Researcher: An exposed phenylalanine marks this site on the bifunctional protein PyrR, the target of a 91-residue minibinder.

The target is: MSDNTSPAAADTTKPRIREKGRLMSASEIDRTLVRLAHQIVEKHEGSGNLGLIGIKRRGVPLAKRIAKIIEGIEKQPVETGVLDISFYRDDLSTAGPKPTVQAGDIGFDIAGRDIVLMDDVLYTGRTIRAALDALFDHGRPRSVRLLVLIDRGHRELPIEAQFVGRVVPTSSKEIIEVKLNEVDGTDGVLLVELAD

The starting binder is: SEEEKFRKRVRALRFLFRMEDKAIERAKERGEEPAFPEFIQALWELIMFVFDAIIKGGDLEEVLRQIRAFFEERGDEEDRAAFEEFLRSLQ

Backbone model:
């Protein structure tokens, strides 16, 4: 059992990354989620027909937090669900036997509902396209809108979110790391860069 | 039936996603593209039309007519053949 770890040893066993800065604190995330919750309610003129679906992994705690905020505003619970996109690959281009994709437990009937799909970072748009594809396996919603905490650009598909926490243009070497207590043990949004 | 038509609209969307991936791959193989080529942008507009038809229960025959027209105007022979194969799969 190793009883001694040094910073140098840890550095040699991990990809070289450099934290360039903190984009959002825990309190800034909370205030942003409150703003986004109000925008969702305003756009839908209430919450009675909403369904909030988090895309794994970090979209899930975002959806749950926003649902709780909306419940506080509207005094009614809001349906939440989960989509796991790990089995929806963008490179599925040929005919052949396809297993039934097990999306996450939606837990409510999406038919006729106003759906807000939620993810932490909007990048190429491919994850969102896969989420839309997966959603239609569960029924026909009345509407589908997208919420992301961070829009970092670099789209490969012309997909846009209707609810955006913060737009952070990035270079090709920069990565946005969203950390949420439910998954990561802390809240924060970091800008990191792959070091040469 | 309406359920069958819904599923066929979804299959049309999935066909277009495959054509989109193919178009992106072709563009990358010919060189890097910092912005979307006109073809990919036009294809996305067609995708959004079909997405809207799925949500609102738009006419399936009109959906298929618009897809055919798109590939007749903008596609190559391979694209048009892929669409005809897709049409046969709907039977």
């Amino acid at each position: 059992m190793s009883d001694n770890t040094s910073p140098a040893a840890a550095d040699t066993t991990k990809p070289r990354i450099r934290e360039k800065g903190r984009l959002m604190s825990a309190s800034e995330i909370d205030r942003t989620l409150v703003r986004l919750a109000h925008q969702i309610v305003e756009k839908h003129e209430g919450s009675g027909n909403l369904g909030l679906i988090g895309i794994k992994r970090r979209g899930v705690p975002l959806a749950k937090r926003i649902a709780k905020i909306i419940e506080g505003i509207e005094k009614q619970p809001v349906e939440t669900g989960v989509l796991d996109i790990s089995f929806y690959r963008d490179d599925l281009s040929t005919a052949g036997p396809k297993p039934t994709v097990q999306a996450g437990d939606i837990g409510f009937d999406i038919a006729g509902r106003d759906i807000v799909l939620m993810d932490d970072v909007l990048y190429t748009g491919r994850t969102i396209r896969a989420a839309l594809d997966a959603l239609f396996d569960h029924g026909r919603p009345r509407s589908v809108r997208l919420l992301v905490l961070i829009d970092r650009g670099h789209r490969e598909l012309p997909i846009e979110a209707q609810f955006v926490g913060r737009v952070v243009p990035t270079s090709s070497k920069e990565i946005i790391e969203v950390k949420l207590n439910e998954v990561d043990g802390t809240d924060g949004v970091l800008l990191v860069e792959l070091a040469d | 039936s309406e359920e069958e038509k819904f599923r066929k609209r979804v299959r049309a969307l999935r066909f277009l996603f495959r054509m989109e991936d193919k178009a992106i791959e072709r563009a990358k193989e010919r060189g890097e593209e910092p912005a979307f080529p006109e073809f990919i942008q036009a294809l996305w507009e067609l995708i959004m039309f079909v997405f809207d038809a799925i949500i609102k229960g738009g006419d399936l025959e009109e959906v298929l007519r618009q897809i055919r027209a798109f590939f007749e105007e903008r596609g190559d022979e391979e694209d048009r053949a892929a669409f005809e194969e897709f049409l046969r799969s709907l039977q």

Modeller: All structures here are predicted, and the binding outcomes are computed from them, not measured. Changes are always in the binder, and residues numbered above 91, like that phenylalanine, Phe136, belong to the target.

Researcher: With the start as our reference, what about Glu20Val and Ile55Leu? Glu20, in helix 1, pairs with Arg129 and touches Leu157. Ile55, in helix 2, contacts Phe136, Pro141 and Arg142.

Modeller: This mutant is predicted to bind more tightly and becomes the reference. Val20 loses the salt bridge but keeps Leu157, while Leu55 keeps Phe136, Pro141 and a backbone hydrogen bond to Arg140. Nonpolar side chains plausibly suit both spots.

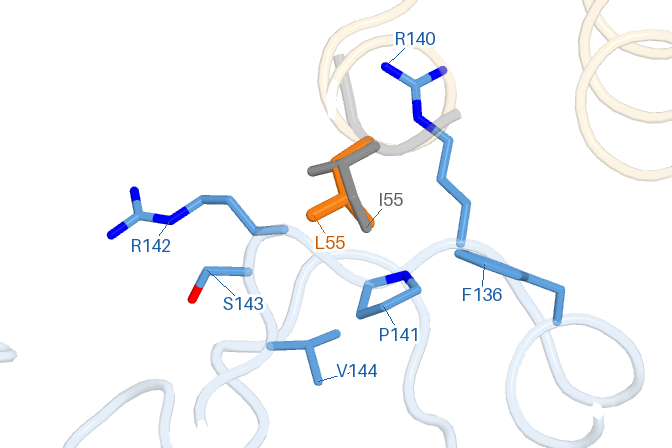
Ile55Leu near Phe136 and Pro141, with the old side chain gray, the new orange and target residues blue. These views use one predicted model apiece and draw its polar contacts as dashes; only those that persist from model to model count as bonds in the text.

Researcher: And Phe6Glu, Arg14Val, Ile40Phe and Leu55Glu? Phe6 and Leu55 touch Phe136, Arg14 pairs with Asp133 and Asp137, and Ile40 grazes Glu156.

Modeller: They are expected to reduce affinity sharply. No reliable pose emerges, perhaps because charges replace nonpolar groups around Phe136 while Arg14's salt bridges disappear.

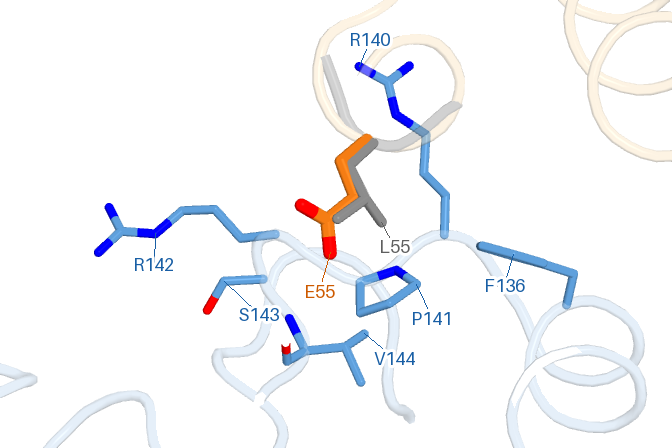
Leu55Glu overlaid on the reference pose, near Phe136 and Pro141.

Researcher: Val10 touches Phe136, Phe17 lies against Arg129 and Asp133, and Gln41 grazes Pro158. What of Val10Tyr, Phe17Glu and Gln41Trp?

Modeller: Binding is predicted to be far weaker, with no dependable placement. Repulsion between Glu17 and Asp133 may contribute.

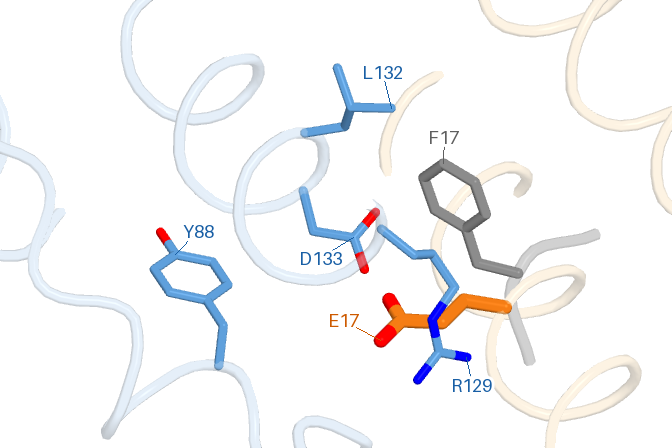
Phe17Glu beside Arg129, Leu132 and Asp133.

Researcher: How about Phe6Arg, Phe51Trp and Leu55Glu? All three original residues contact Phe136.

Modeller: The combination is computed to be strongly unfavorable, and its pose is uncertain. Added charge and bulk probably suit this nonpolar patch poorly.

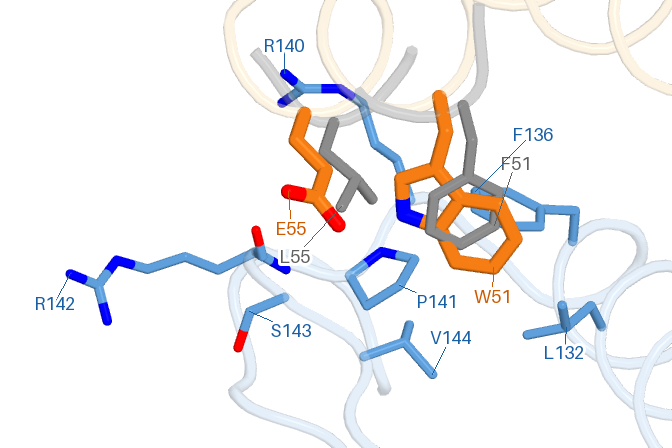
Leu55Glu and Phe51Trp near Leu132, Phe136 and Val144.

Researcher: And Met48Asp, Leu55Asp and Gly57Tyr? Met48 has no steady target partner, Leu55 covers Phe136 and Pro141, and loop residue Gly57 brushes Arg140.

Modeller: This mutant is predicted to bind much more weakly. It cannot be placed reliably, so the cost of burying Asp55 is only one possible cause.

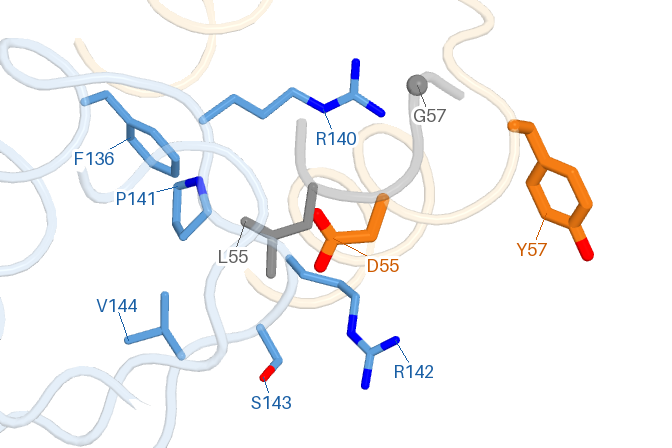
Leu55Asp and Gly57Tyr overlaid on the reference pose, near Phe136 and Arg140.

Researcher: Trp44, in helix 2, spans Arg129, Leu157, Pro158 and Ile159, while Gly57 skims Arg140. What do Trp44Met and Gly57His do?

Modeller: They are expected to reduce affinity greatly. His57 hydrogen-bonds to Arg140, but Met44 reaches only Leu157 and Pro158, suggesting that a slim chain cannot replace the broad ring.

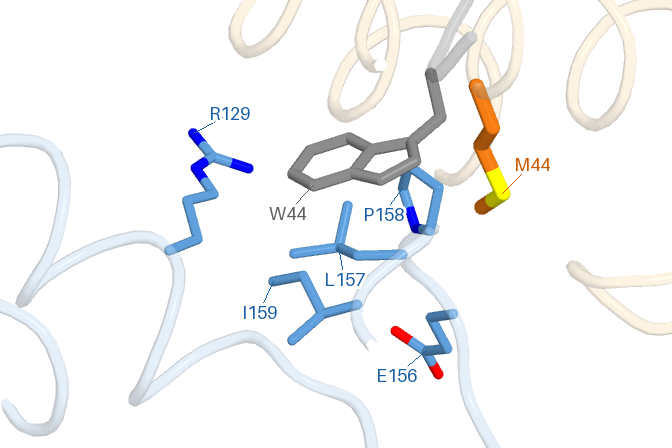
Trp44Met with Arg129, Leu157, Pro158 and Ile159.

Researcher: What about Lys28Glu, Gln41Trp, Phe51Leu and Lys56Gln? Lys28 pairs with Glu156, and Phe51 contacts Leu132, Phe136 and Val144. Gln41 grazes Pro158, and Lys56 grazes Arg140.

Modeller: These are computed to be very unfavorable. Trp41 rests on Pro158, but Glu28 faces the like-charged Glu156 and Leu51 retains only Phe136. Repulsion and lost packing could both matter.

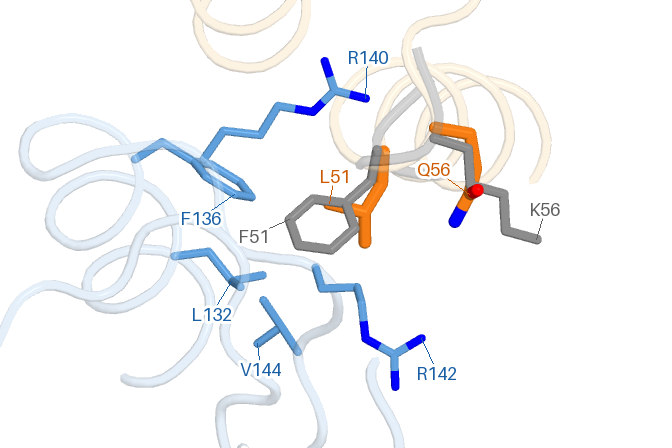
Phe51Leu and Lys56Gln near Leu132, Phe136 and Arg140.

Researcher: And Ile24Tyr with Trp44Leu? Ile24 touches Glu156 and Leu157, on the target loop that Trp44 also covers.

Modeller: Much weaker binding is predicted. Tyr24 hydrogen-bonds to Glu156's backbone but leaves Leu157, and Leu44 keeps only Pro158. Again, shrinking position 44 looks costly.

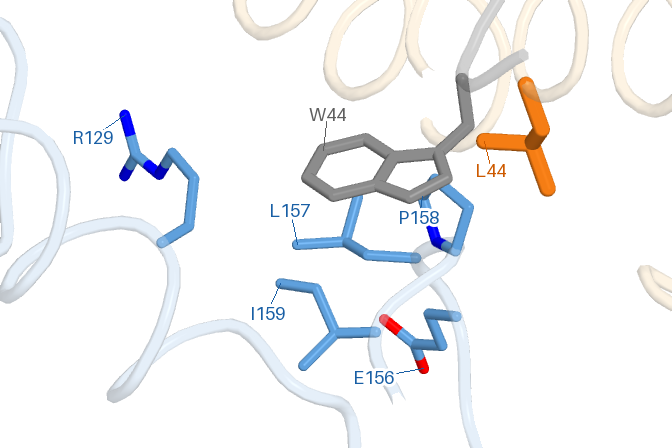
Trp44Leu beside Leu157, Pro158 and Ile159.

Researcher: Phe6 touches Phe136 and Arg140, Asp21 pairs with Arg129, and Asp76 has no steady target contact. How do Phe6Arg, Asp21Glu and Asp76Ser fare?

Modeller: They are expected to reduce affinity. Glu21 adds contact with Leu92 and a salt bridge to Arg126, but Arg6 loses Phe136, which may outweigh those gains.

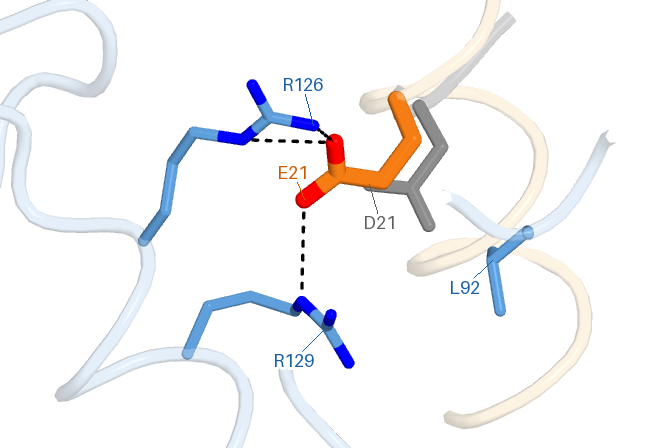
Asp21Glu with Leu92, Arg126 and Arg129.

Researcher: What about Arg7Lys, Arg9Leu, Ile24Val and Glu33Lys? Only Ile24 steadily touches the target, at Glu156 and Leu157.

Modeller: They are expected to enhance affinity, and all four enter the reference. Val24 keeps both partners, while new packing joins Phe17 to Leu132, Asp21 to Arg129 and Lys28 to Glu156. Helix 1 may settle more snugly, though no single change can be credited.

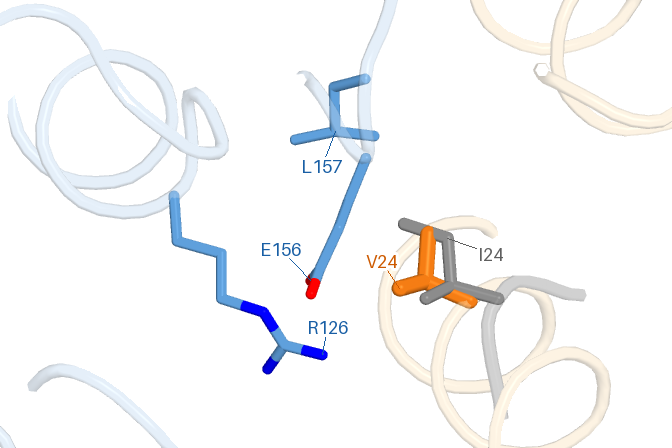
Ile24Val beside Glu156 and Leu157.

Researcher: And Phe17Trp, Phe36Asp and Gln41Tyr? Phe17 contacts Arg129, Leu132 and Asp133, loop residue Phe36 covers Arg155 through Pro158, and Gln41 now rests on Pro158.

Modeller: This mutant is predicted to bind far more weakly. The binder shifts, Trp17 reaches Leu157 through Ile159, and Asp36 and Tyr41 lack steady partners. Losing Phe36's ring probably loosens the hold on the target loop.

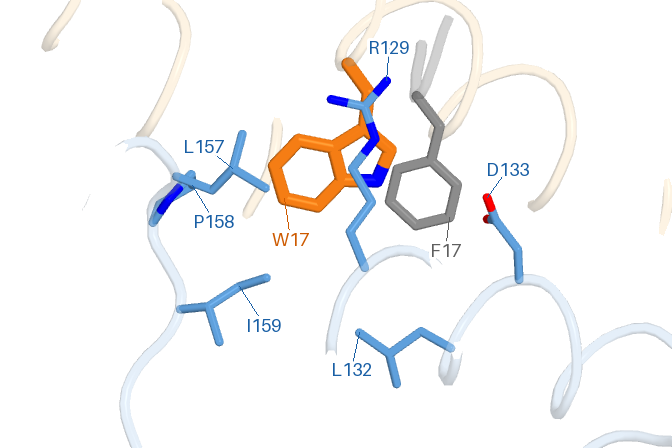
Phe17Trp among Arg129, Leu132 and Leu157.

Researcher: What of Asp21Ala, Pro34Ile, Phe36Tyr and Leu55Lys? Asp21 pairs with Arg129, Pro34 grazes Arg155, Phe36 covers that same loop, and Leu55 meets Phe136 and Pro141.

Modeller: The set is computed to be highly unfavorable. Ala21 touches Leu92 but forms no salt bridge, Tyr36 loses Arg155, and both Lys55 and Phe6 lose Phe136. These losses likely add up.

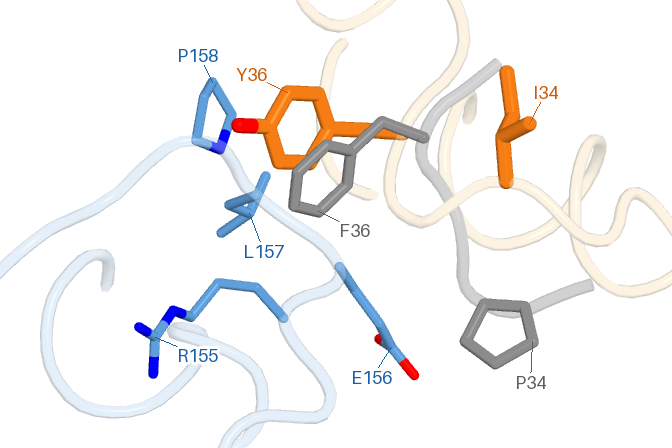
Phe36Tyr and Pro34Ile near Arg155 through Pro158.

Researcher: Arg14 pairs with Asp133 and Asp137, Asp21 pairs with Arg129, and Val24 touches Glu156 and Leu157. What about Arg14Tyr, Asp21Thr and Val24Tyr?

Modeller: They are expected to reduce affinity severely. No trustworthy pose remains, plausibly because helix 1 loses charges that complement the target.

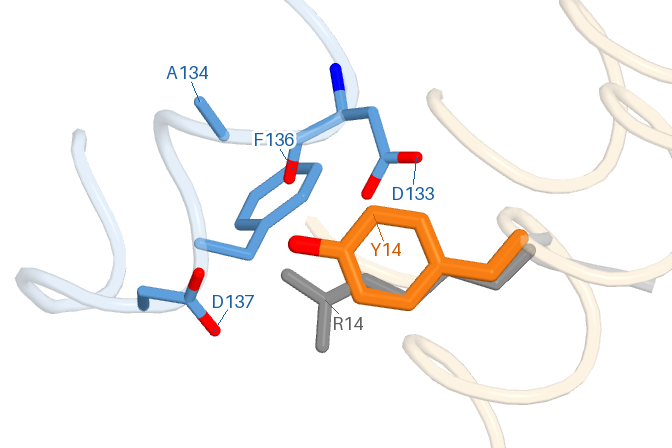
Arg14Tyr overlaid on the reference pose, near Asp133 and Asp137.

Researcher: And Gln41Arg, Ile54Thr and Gly57Ile? Gln41 touches Pro158, Ile54 contacts Phe136 and makes a backbone hydrogen bond to Arg140, and Gly57 brushes Arg140.

Modeller: Tighter binding is predicted, making this the reference. Arg41 only grazes Pro158, Thr54 keeps Phe136, and the backbone bond to Arg140 now comes from Leu55. Ile57 lies against Arg140, packing that glycine cannot offer and that may help.

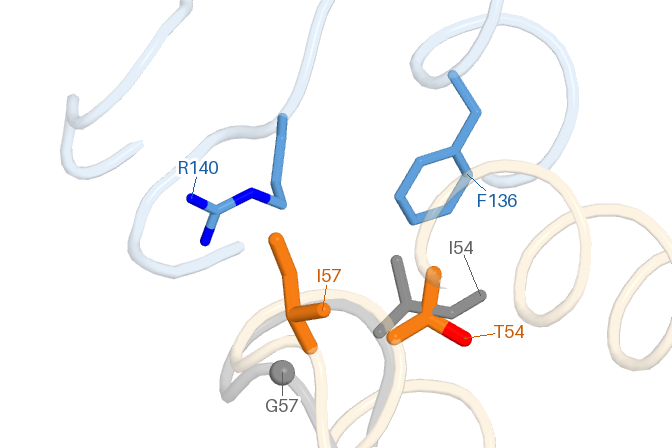
Ile54Thr and Gly57Ile beside Phe136 and Arg140.

Researcher: Leu13 touches Phe136, and Arg14 bridges Asp133 and Asp137. What do Leu13Lys and Arg14Glu do?

Modeller: The pair is computed to be strongly unfavorable. Lys13 keeps Phe136 and pairs with Asp133, but Glu14 sits near both aspartates, which probably repel it.

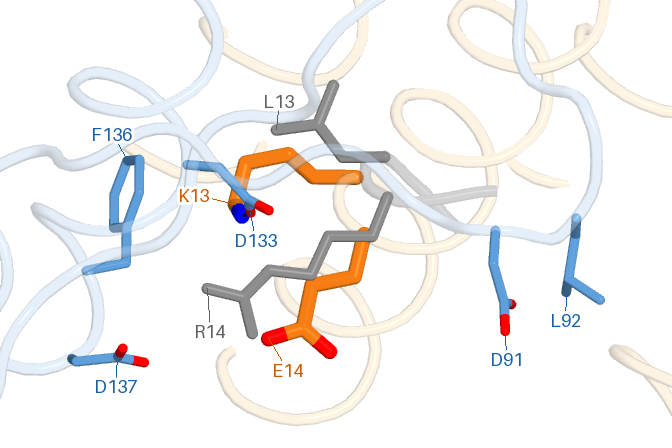
Arg14Glu and Leu13Lys with Asp133, Phe136 and Asp137.

Researcher: How about Arg14Ile, Arg18Trp and Lys28Asn? Arg14 holds those aspartates, Arg18 lacks a steady target partner, and Lys28 pairs with Glu156.

Modeller: This mutant is predicted to bind more weakly. In a shifted pose, Ile14 touches Arg129 and Asp133, Trp18 meets Leu92, and Asn28 grazes Glu156. The new packing apparently cannot repay the lost salt bridges.

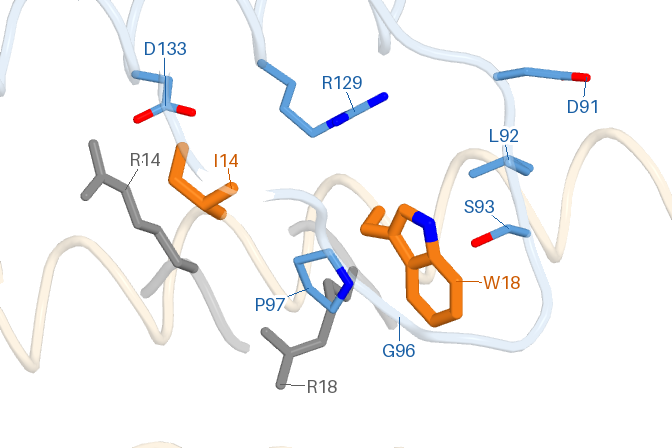
Arg14Ile and Arg18Trp near Leu92, Arg129 and Asp133.

Researcher: And Arg18Trp, Glu25Asp, Phe51Ala and Leu55Ala? Arg18 has no steady partner, Glu25 pairs with Arg126, and Phe51 and Leu55 contact Phe136 and its neighbors.

Modeller: They are expected to reduce affinity greatly. The binder moves, Trp18 reaches Gly96 and Pro97, and Asp25 keeps Arg126. Ala51 retains only Phe136 and Ala55 hardly reaches the target, so alanines seem too small here.

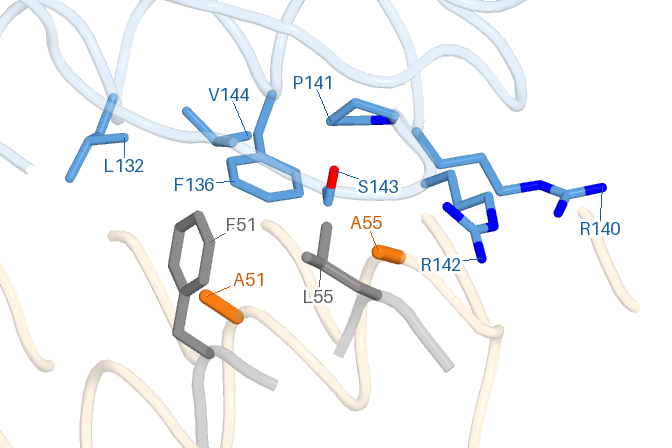
Leu55Ala and Phe51Ala near Leu132, Phe136 and Pro141.

Researcher: Which design comes out best overall?

Modeller: The one carrying Arg7Lys, Arg9Leu, Glu20Val, Ile24Val, Glu33Lys, Gln41Arg, Ile54Thr, Ile55Leu and Gly57Ile. It is predicted to bind far more tightly than the start, with a confidently modelled interface.

Its sequence is: SEEEKFKKLVRALRFLFRMVDKAVERAKERGEKPAFPEFIRALWELIMFVFDATLKIGDLEEVLRQIRAFFEERGDEEDRAAFEEFLRSLQ

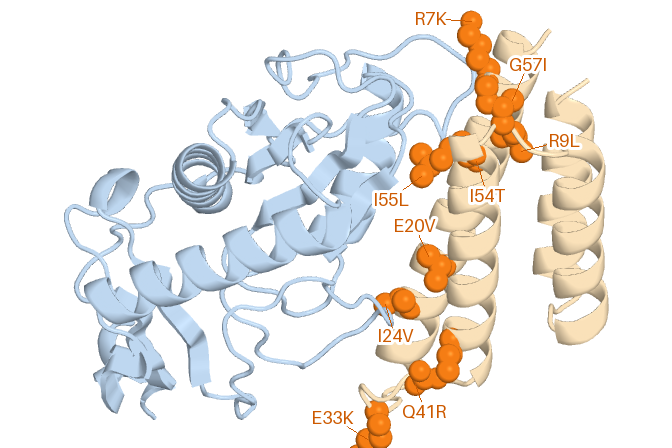
The final complex, with the target pale blue, the binder pale orange and side chains differing from the start as orange spheres.

Researcher: What does this target want from a binder?

Modeller: The predictions favor a largely nonpolar collar around Phe136, formed by binder Phe6, Val10, Leu13, Phe51 and Leu55, with Thr54 tolerated and Ile57 against Arg140. On the target loop around Leu157, they favor aromatic Phe36 and Trp44 alongside compact Val20 and Val24, while Phe17 covers the helix at Leu132. They also favor matched charges: Arg14 with Asp133 and Asp137, Asp21 with Arg129, and Lys28 with Glu156.

They disfavor charge at binder positions 6 and 55, smaller side chains at 44 and 51, and acids facing target acids. Every mutant combines changes, so each positional preference remains an inference.